# Notebook: a minibinder against Protein SprT-like

A phenylalanine in a loop of the target is the most distinctive feature of this site: a greasy aromatic ring with an arginine just before it in the chain. The target is Protein SprT-like, and the binder is a 63-residue minibinder. Every structure and every verdict below was computed; no affinity was measured.

Target sequence: MNNETLQQMVEKLSEEKFGRKFQNQAYFNNRLRTTGGRYLLKSHDIEINPKQFEHYGTDAVVKIILHELCHYHLHITGKGYQHKDQDFKRLSKQVGAPRFCNSIESYQKRANYEYYCTKCHTKYLRIRKVDTKRMRCGHCNGHLRLKKHLKY

Starting design: SRDERLFEMFKRRVFELLSKTEDPELRFMYTLFLRDGRDYFEAGDSKSFYDVVDDFKNFVAFN

Modelled complex:
């Protein structure tokens, strides 16, 4: 799915579920780490984490879009747009949006390398290679050794 | 270092929010930010760590 298709989907869902037009920009942002999407207060744009579509398909993206559109429509109309606000809780329930949209990707799924301490045998998962000549075990100051690559 | 100071500020802010928050779903989100931020910081992945902090700041604006 590209940004043009995402834009059209957001516009369609806005009209169908909220009865109001979405008049700003929607696009994928691959820098999102912890959330599945976000609404930007200054630009009124919506950003979607592309990993949600890649891992969970269109249905997951629809739920994220509905969540962000709740923020959008409440914010631009001067209503309670925060997650704790009753306006947000009611609108999100009405449209079937989850209250929070997090990335489901765990750190274990993001890790590429497994190290172990040769002294205390503590396991360390890392996204990047560690310089084992310089870095030491945080528990016992022992030497670390690469055990395996967790991904290709 | 700058990254160490940022991480301490980020960690302090997360614990401050946790001390004020009883909502279990919101607490889960804050703990997820802390986990991801710490993991990237400890891995030396500064770019991803800054991305988590930015994502966190935006999330906090809605709570």
């Amino acid at each position: 799915m590209n940004n043009e298709t995402l834009q059209q989907m957001v516009e369609k869902l806005s009209e169908e579920k909220f009865g109001r037009k979405f008049q700003n920009q929607a696009y994928f942002n691959n820098r999102l780490r912890t959330t599945g999407g976000r609404y930007l207060l200054k630009s009124h744009d919506i950003e979607i984490n592309p990993k949600q579509f890649e891992h969970y398909g269109t249905d997951a993206v629809v739920k994220i879009i509905l969540h962000e559109l709740c923020h959008y429509h409440l914010h631009i109309t001067g209503k309670g747009y925060q997650h704790k606000d009753q306006d947000f809780k009611r609108l999100s329930k009405q449209v079937g949006a989850p209250r929070f949209c997090n990335s489901i990707e765990s750190y274990q799924k993001r890790a590429n390398y497994e190290y172990y301490c040769t002294k205390c045998h503590t396991k360390y998962l890392r996204i990047r290679k560690v310089d084992t000549k310089r870095m030491r075990c945080g528990h016992c100051n022992g030497h670390l050794r690469l055990k395996k690559h967790l991904k290709y | 270092s700058r990254d160490e100071r940022l991480f301490e500020m980020f960690k302090r802010r997360v614990f401050e929010l946790l001390s004020k928050t009883e909502d279990p779903e919101l607490r889960f989100m804050y703990t997820l930010f802390l986990r991801d931020g710490r993991d990237y910081f400890e891995a030396g992945d500064s770019k991803s760590f800054y991305d988590v902090v930015d994502d966190f700041k935006n999330f906090v604006a809605f709570n």

That phenylalanine is target F100, and its charged neighbor is R99. In the starting design, helix 2 of the binder covered F100 with E25, L26 and M29, while F59 reached it from helix 3. Farther along, target R31, R33 and R38 faced acidic binder residues on helix 3, and F62, near the binder's C-terminus, sat among target Y39, L41, H71 and Y81. The starting design was the first "best design so far", and each design below was compared with whichever one held that place.

## 1. D54E + F62Y

Both mutations fell on helix 3. D54 made a salt bridge with target R38. F62 packed against target Y39, L41, H71 and Y81, and its backbone hydrogen-bonded with that of H83.

Binding of the target by this binder after D54E + F62Y was predicted to deteriorate greatly, so the starting design stayed in place. The model gave no pose reliable enough to show new contacts. One possible reason is that tyrosine brought a polar hydroxyl into a largely greasy pocket, but the longer acid at 54 was not tested separately.

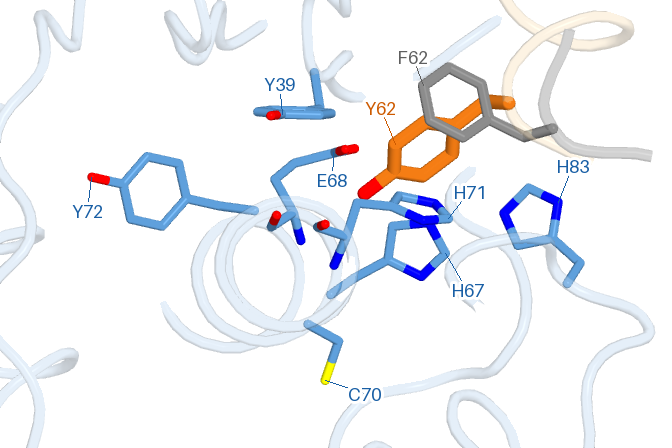
F62Y laid onto the earlier design's pose, with the old side chain in gray, the new one in orange and target residues including Y39, H71 and H83 in blue. Only one of the repeated predictions is pictured each time, with dashes for its possible hydrogen bonds; the description keeps to bonds found in a majority of the models.

## 2. E25R

E25, at the start of helix 2, made a salt bridge with target R99 and also lay against F100.

With E25R, the binder was expected to bind far less tightly, and the starting design was kept. The new interface could not be placed with confidence. The likely reason is charge: arginine puts a positive group where an acid had been answering the positive R99.

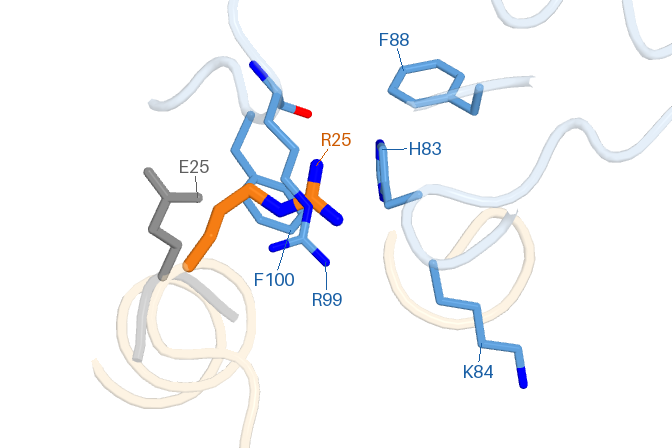
E25R laid onto the earlier design's pose, with target K84, R99 and F100 among the residues drawn.

## 3. D54K

This mutation returned to D54 on helix 3, the partner of target R38, and changed nothing else.

If D54K was introduced, the predicted verdict for binding was a large impairment. The starting design remained the best design so far. Again there was no dependable pose to read, but lysine reverses the charge facing R38, so repulsion probably replaced attraction.

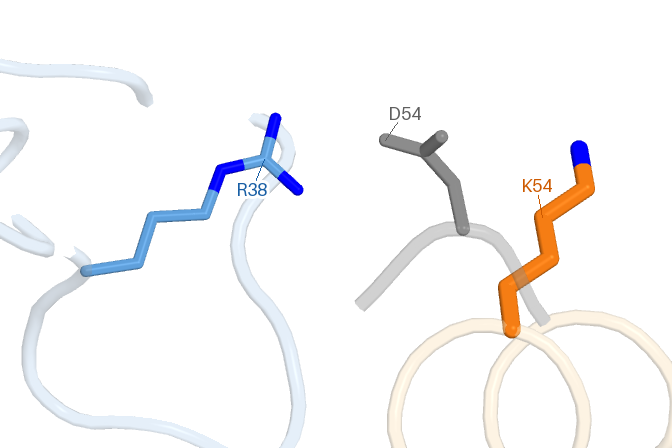
D54K beside target R38.

## 4. M29F + D51E

M29, on helix 2, packed on target F100 and N102. D51, on helix 3, packed on target R31 and R33 and formed salt bridges with both.

Probably, M29F + D51E left the binder binding the target much less tightly, according to the prediction, and neither mutation was carried forward. Where the new side chains would settle was unclear. Glutamate keeps the charge of aspartate but is longer, and phenylalanine is stiffer than methionine; either change may have upset a close fit, and the pair cannot say which.

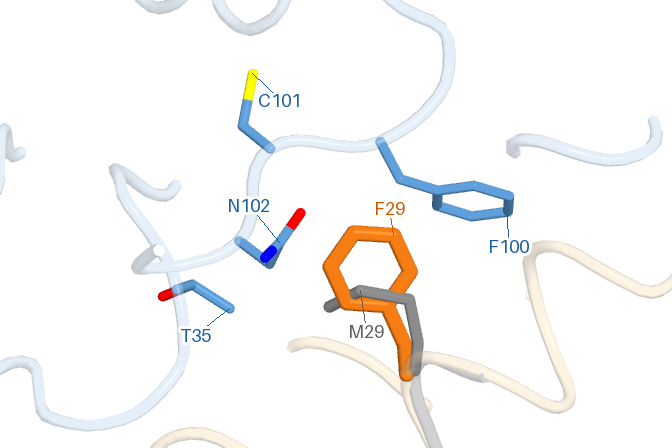
M29F laid onto the earlier design's pose, with target F100, C101 and N102 among the residues drawn.

## 5. F28W + F33Y

Both residues sit on helix 2. F28 made only slight contact with target N102, whereas F33 packed on T34 and T35.

If this binder was edited by F28W + F33Y, it was predicted to bind the target far less strongly. The starting design held its place. No contacts could be trusted in the new model. Both replacements are aromatic but larger, so crowding is a plausible cause, though not one that can be pinned to either residue.

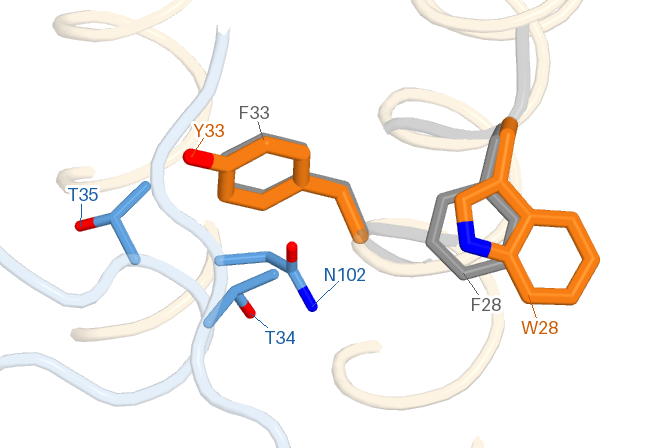
F33Y and F28W laid onto the earlier design's pose, with target T34, T35 and N102.

## 6. L32K + D45E

L32, on helix 2, packed on target N102. D45, in the loop between helices 2 and 3, packed on R128.

Put simply, L32K + D45E was predicted to make this binder stick to the target much less tightly, and the best design so far did not change. The modelled complex was too uncertain to yield contacts. Lysine swaps a greasy side chain for a charged one at 32, which may have cost packing, while D45E kept its charge; their effects remain entangled.

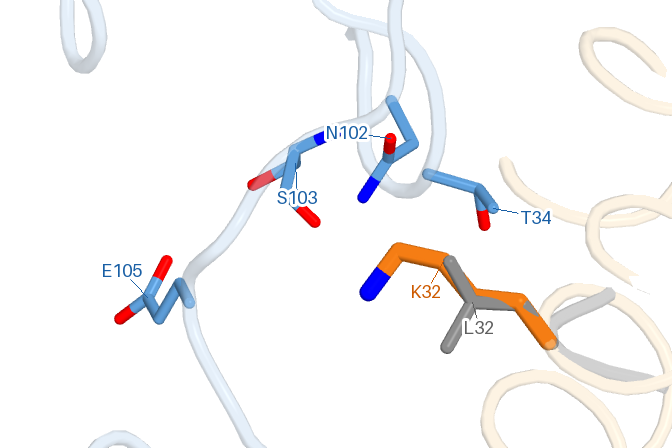
L32K laid onto the earlier design's pose, with target T34, N102 and E105 among the residues drawn.

## 7. D39M + S48W

D39, on helix 2, packed on target Y107. S48, at the start of helix 3, hydrogen-bonded to R33.

Binding of the target by this binder after D39M + S48W was predicted to deteriorate greatly, so the starting design was retained. This time the contacts were readable. M39 held no lasting contact with the target. W48 packed on R33 without the former hydrogen bond, and binder Y40 lost its own packing on R33. Tryptophan's bulk may have disturbed the surroundings of R33, but M39 could share the blame.

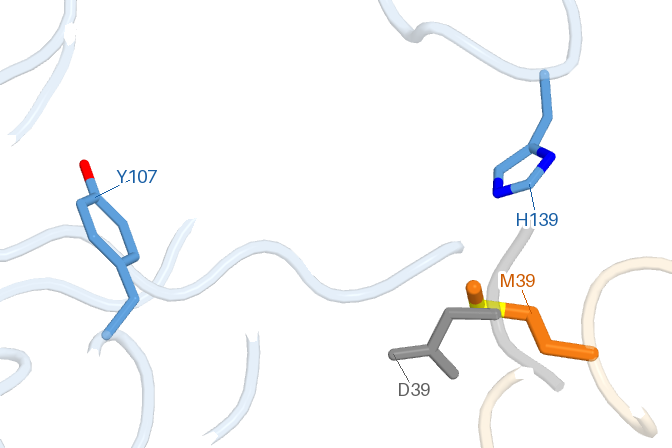
D39M with target Y107 and H139.

## 8. L32W + F62E

L32 still packed on target N102, and F62 still filled the pocket formed by target Y39, L41, H71 and Y81.

With L32W + F62E, the binder was expected to bind far less tightly. The starting design went forward unchanged. The prediction did not settle on a believable interface. Glutamate places a charge in a mostly greasy pocket, a likely penalty, although the much larger side chain at 32 may have contributed.

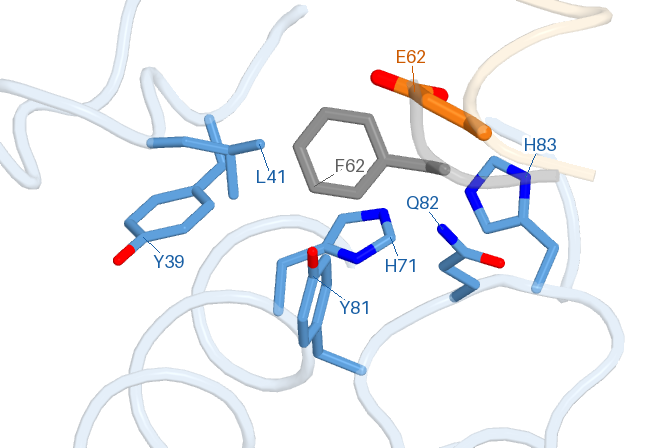
F62E with target Y39, L41, H71, Y81, Q82 and H83.

## 9. F62M

Here F62 was changed alone, with the same pocket and the same backbone pairing to target H83 at stake.

If F62M was introduced, the predicted verdict for binding was improvement, and this became the best design so far. M62 kept all the packing of F62 and the pairing with H83, while its backbone gained a further hydrogen bond to H83. Nearby, the side chain of N58 hydrogen-bonded to the backbone of target Y39, though D45 lost its contact with R128. Methionine is greasy like phenylalanine but more flexible, which may have eased the fit.

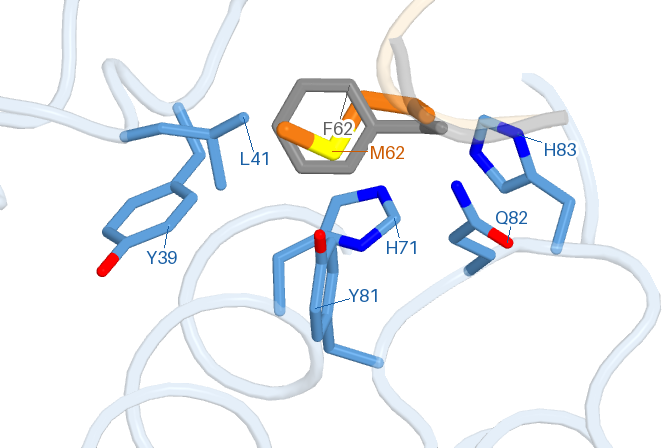
F62M with target Y39, L41, H71, Y81, Q82 and H83.

## 10. D23I + R35Q

D23, in the loop before helix 2, made a salt bridge with target R99. R35, on helix 2, had no lasting contact.

Probably, D23I + R35Q left the binder binding the target much less tightly, as far as the model could tell, and the F62M design stayed the best. No firm pose came out. Isoleucine cannot answer the charge of R99, which may explain much of the loss, but R35Q was never separated from it.

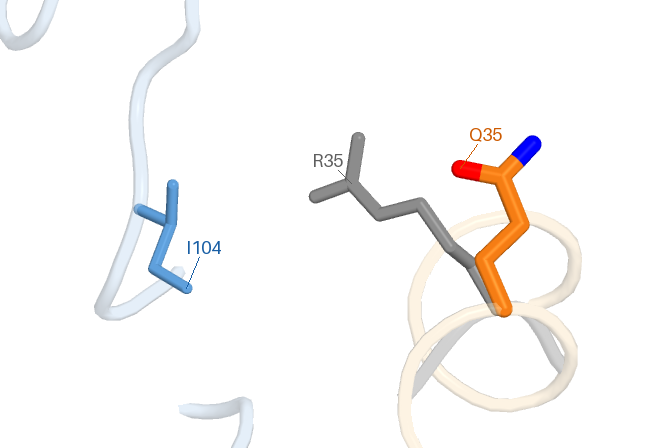
R35Q laid onto the earlier design's pose, with target I104.

## 11. E25P + R35K

E25 bridged to target R99 and packed on F100; R35 was still without a steady partner.

If this binder was edited by E25P + R35K, it was predicted to bind the target less strongly. The F62M design was kept. P25 still packed on F100 but lost the salt bridge with R99, and K35 now lay against target K109. Proline has no charge to offer R99, and two lysines side by side tend to repel; either could have weakened the interface.

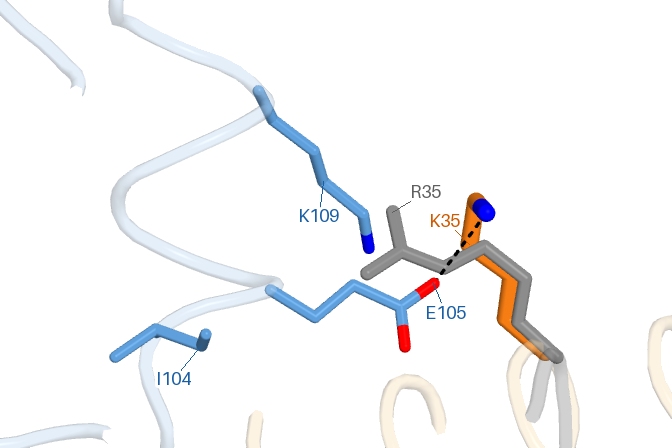
R35K with target I104, E105 and K109.

## 12. M62T

M62, gained with F62M, packed on target Y39, L41, H71 and Y81, and its backbone was hydrogen-bonded to H83.

Put simply, M62T was predicted to make this binder stick to the target less tightly, so methionine stayed. T62 touched only L41, and the backbone bonds to H83 disappeared. Binder L32 picked up packing on E105. Threonine is shorter and more polar than methionine, so it probably left the pocket poorly filled.

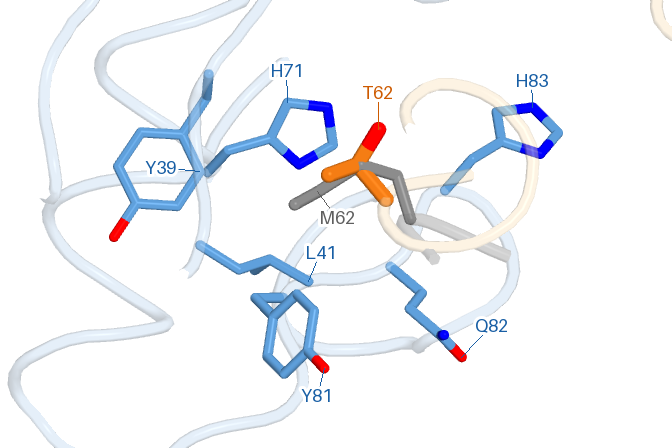
M62T with target Y39, L41, H71, Y81, Q82 and H83.

## 13. D55E + N58H

Both lie on helix 3. The side chain of D55 hydrogen-bonded to the backbone of target R33, T34 and T35 and to the side chain of T35, on which it also packed. N58 packed on R38 and hydrogen-bonded to the backbone of Y39.

Binding of the target by this binder after D55E + N58H was predicted to remain comparable, and the F62M design was left as it was. E55 kept those hydrogen bonds and packed on L32, R33 and T34. H58 kept both contacts of N58, while M62 lost its packing on Y39. Glutamate preserves the acid and histidine can still hydrogen-bond, which probably explains the small effect.

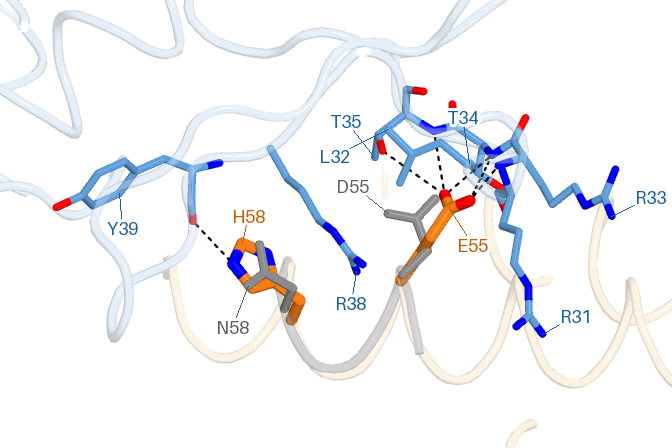
D55E and N58H with target R33, T34, T35, R38 and Y39 among the residues drawn.

## 14. E25D + L26E

These neighbors open helix 2. E25 bridged to target R99 and packed on F100, and L26 packed on F100 as well.

With E25D + L26E, the binder was expected to bind more tightly, and both mutations were carried forward. D25 retained the salt bridge and the packing. E26 still packed on F100 and added a salt bridge with target K84, while N63 lost some packing on H83. The new acid facing a lysine is a reasonable explanation, though the two mutations were not tested apart.

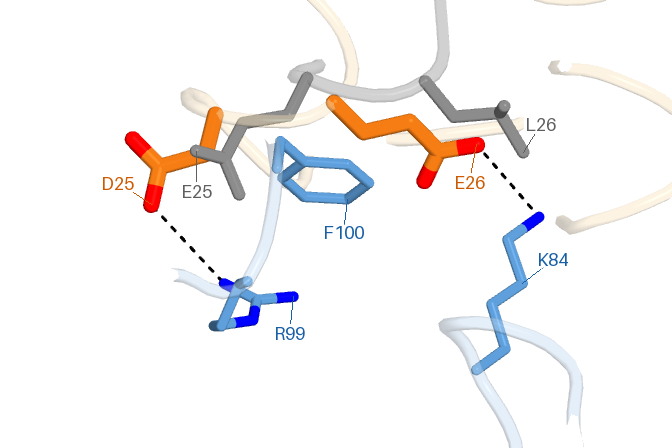
E25D and L26E with target K84, R99 and F100.

## 15. N63Y

N63, the last residue of the binder, hydrogen-bonded to target H83.

If N63Y was introduced, the predicted verdict for binding was a large impairment. The design with D25 and E26 remained the best. Y63 packed on H83 and F100 but lost the hydrogen bond. Elsewhere, E26 lost its salt bridge with K84, and Y40 lost its packing on R33. The large ring probably crowded its surroundings, costing more than its own packing returned.

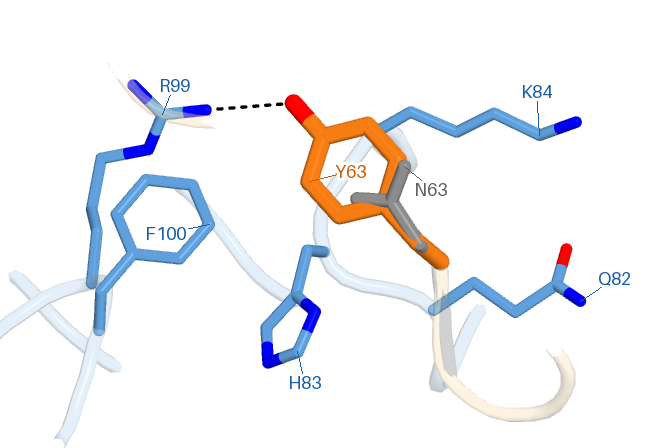
N63Y with target Q82, H83, K84, R99 and F100.

## 16. F33L + F59N

F33, on helix 2, packed on target T34 and T35. F59, on helix 3, packed on H83 and F100.

Probably, F33L + F59N left the binder binding the target much less tightly, in the model's estimate, and the best design so far was unchanged. The contacts of the new side chains could not be resolved. Both mutations removed an aromatic ring, and asparagine is also polar, so lost greasy contact is the likeliest cause, with the shares unknown.

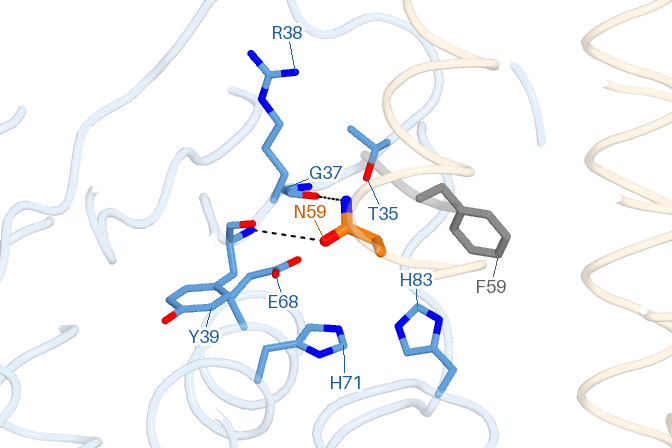
F59N with target T35, R38, H71 and H83 among the residues drawn.

## 17. R35Y + S48Q

R35, on helix 2, only grazed target R110. S48, on helix 3, hydrogen-bonded to R33.

If this binder was edited by R35Y + S48Q, it was predicted to bind the target more strongly, and this became the best design so far. Y35 packed on R110, while Q48 kept the hydrogen bond to R33 and packed on it too. F28 gained packing on target I127, and binder D36 and D39 formed salt bridges with R110. Replacing a positive side chain near R110 with an aromatic one may have removed repulsion, but S48Q shares the credit.

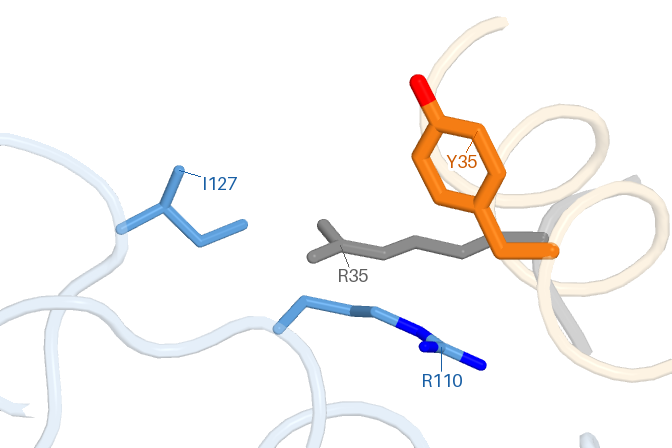
R35Y with target R110 and I127.

## The overall best

The last design above was the overall best. It combined F62M, E25D, L26E, R35Y and S48Q, and its binding was predicted to be far better than that of the starting design.

Final design: SRDERLFEMFKRRVFELLSKTEDPDERFMYTLFLYDGRDYFEAGDSKQFYDVVDDFKNFVAMN

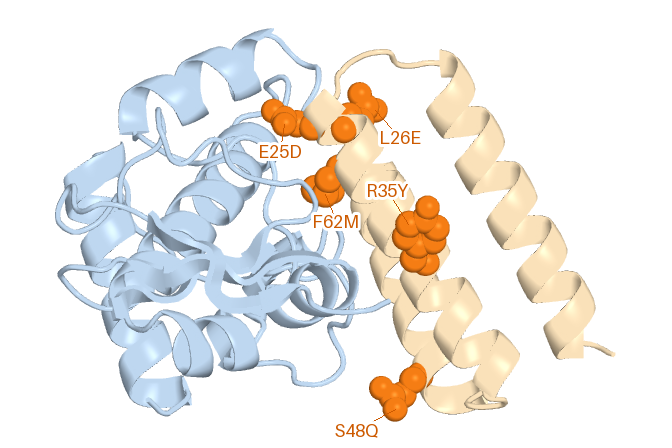
The whole final complex, with the target in pale blue, the binder in pale orange and the side chains that differ from the start as orange spheres.

## What this target wants from a binder

The predictions favor acids facing the target's positive patches. At binder position 25, an acid suited R99 and F100: arginine alone was strongly disfavored, and proline fared worse in a pair. D23 also served R99, and E26 may have helped by reaching K84. On helix 3, D51 faced R31 and R33. Lysine at 54 was clearly disfavored, although D54 had no listed contact in the final model, so its role there is less certain.

Position 62 favors a greasy, flexible side chain. Methionine did better than phenylalanine, and threonine did worse than methionine; tyrosine and glutamate appeared only in losing pairs. Around F100, N102, T34 and T35, the predictions give reason to keep M29, L32, F33 and F59, though changes there were never tested alone.

At position 55, an acid that hydrogen-bonds to the target's backbone seems to matter more than its exact length, and position 58 accepted asparagine or histidine. Position 63 favors small asparagine over bulky tyrosine. Near R110 and R33, Y35 and Q48 worked as a pair, while tryptophan at 48 appeared in a losing one. What to avoid, then, is positive charge facing the target's arginines, polar or short side chains in the pocket at 62, and bulk where the fit is already close. The final model still holds binder R38 close to target R110, a like-charged pair that remains untested.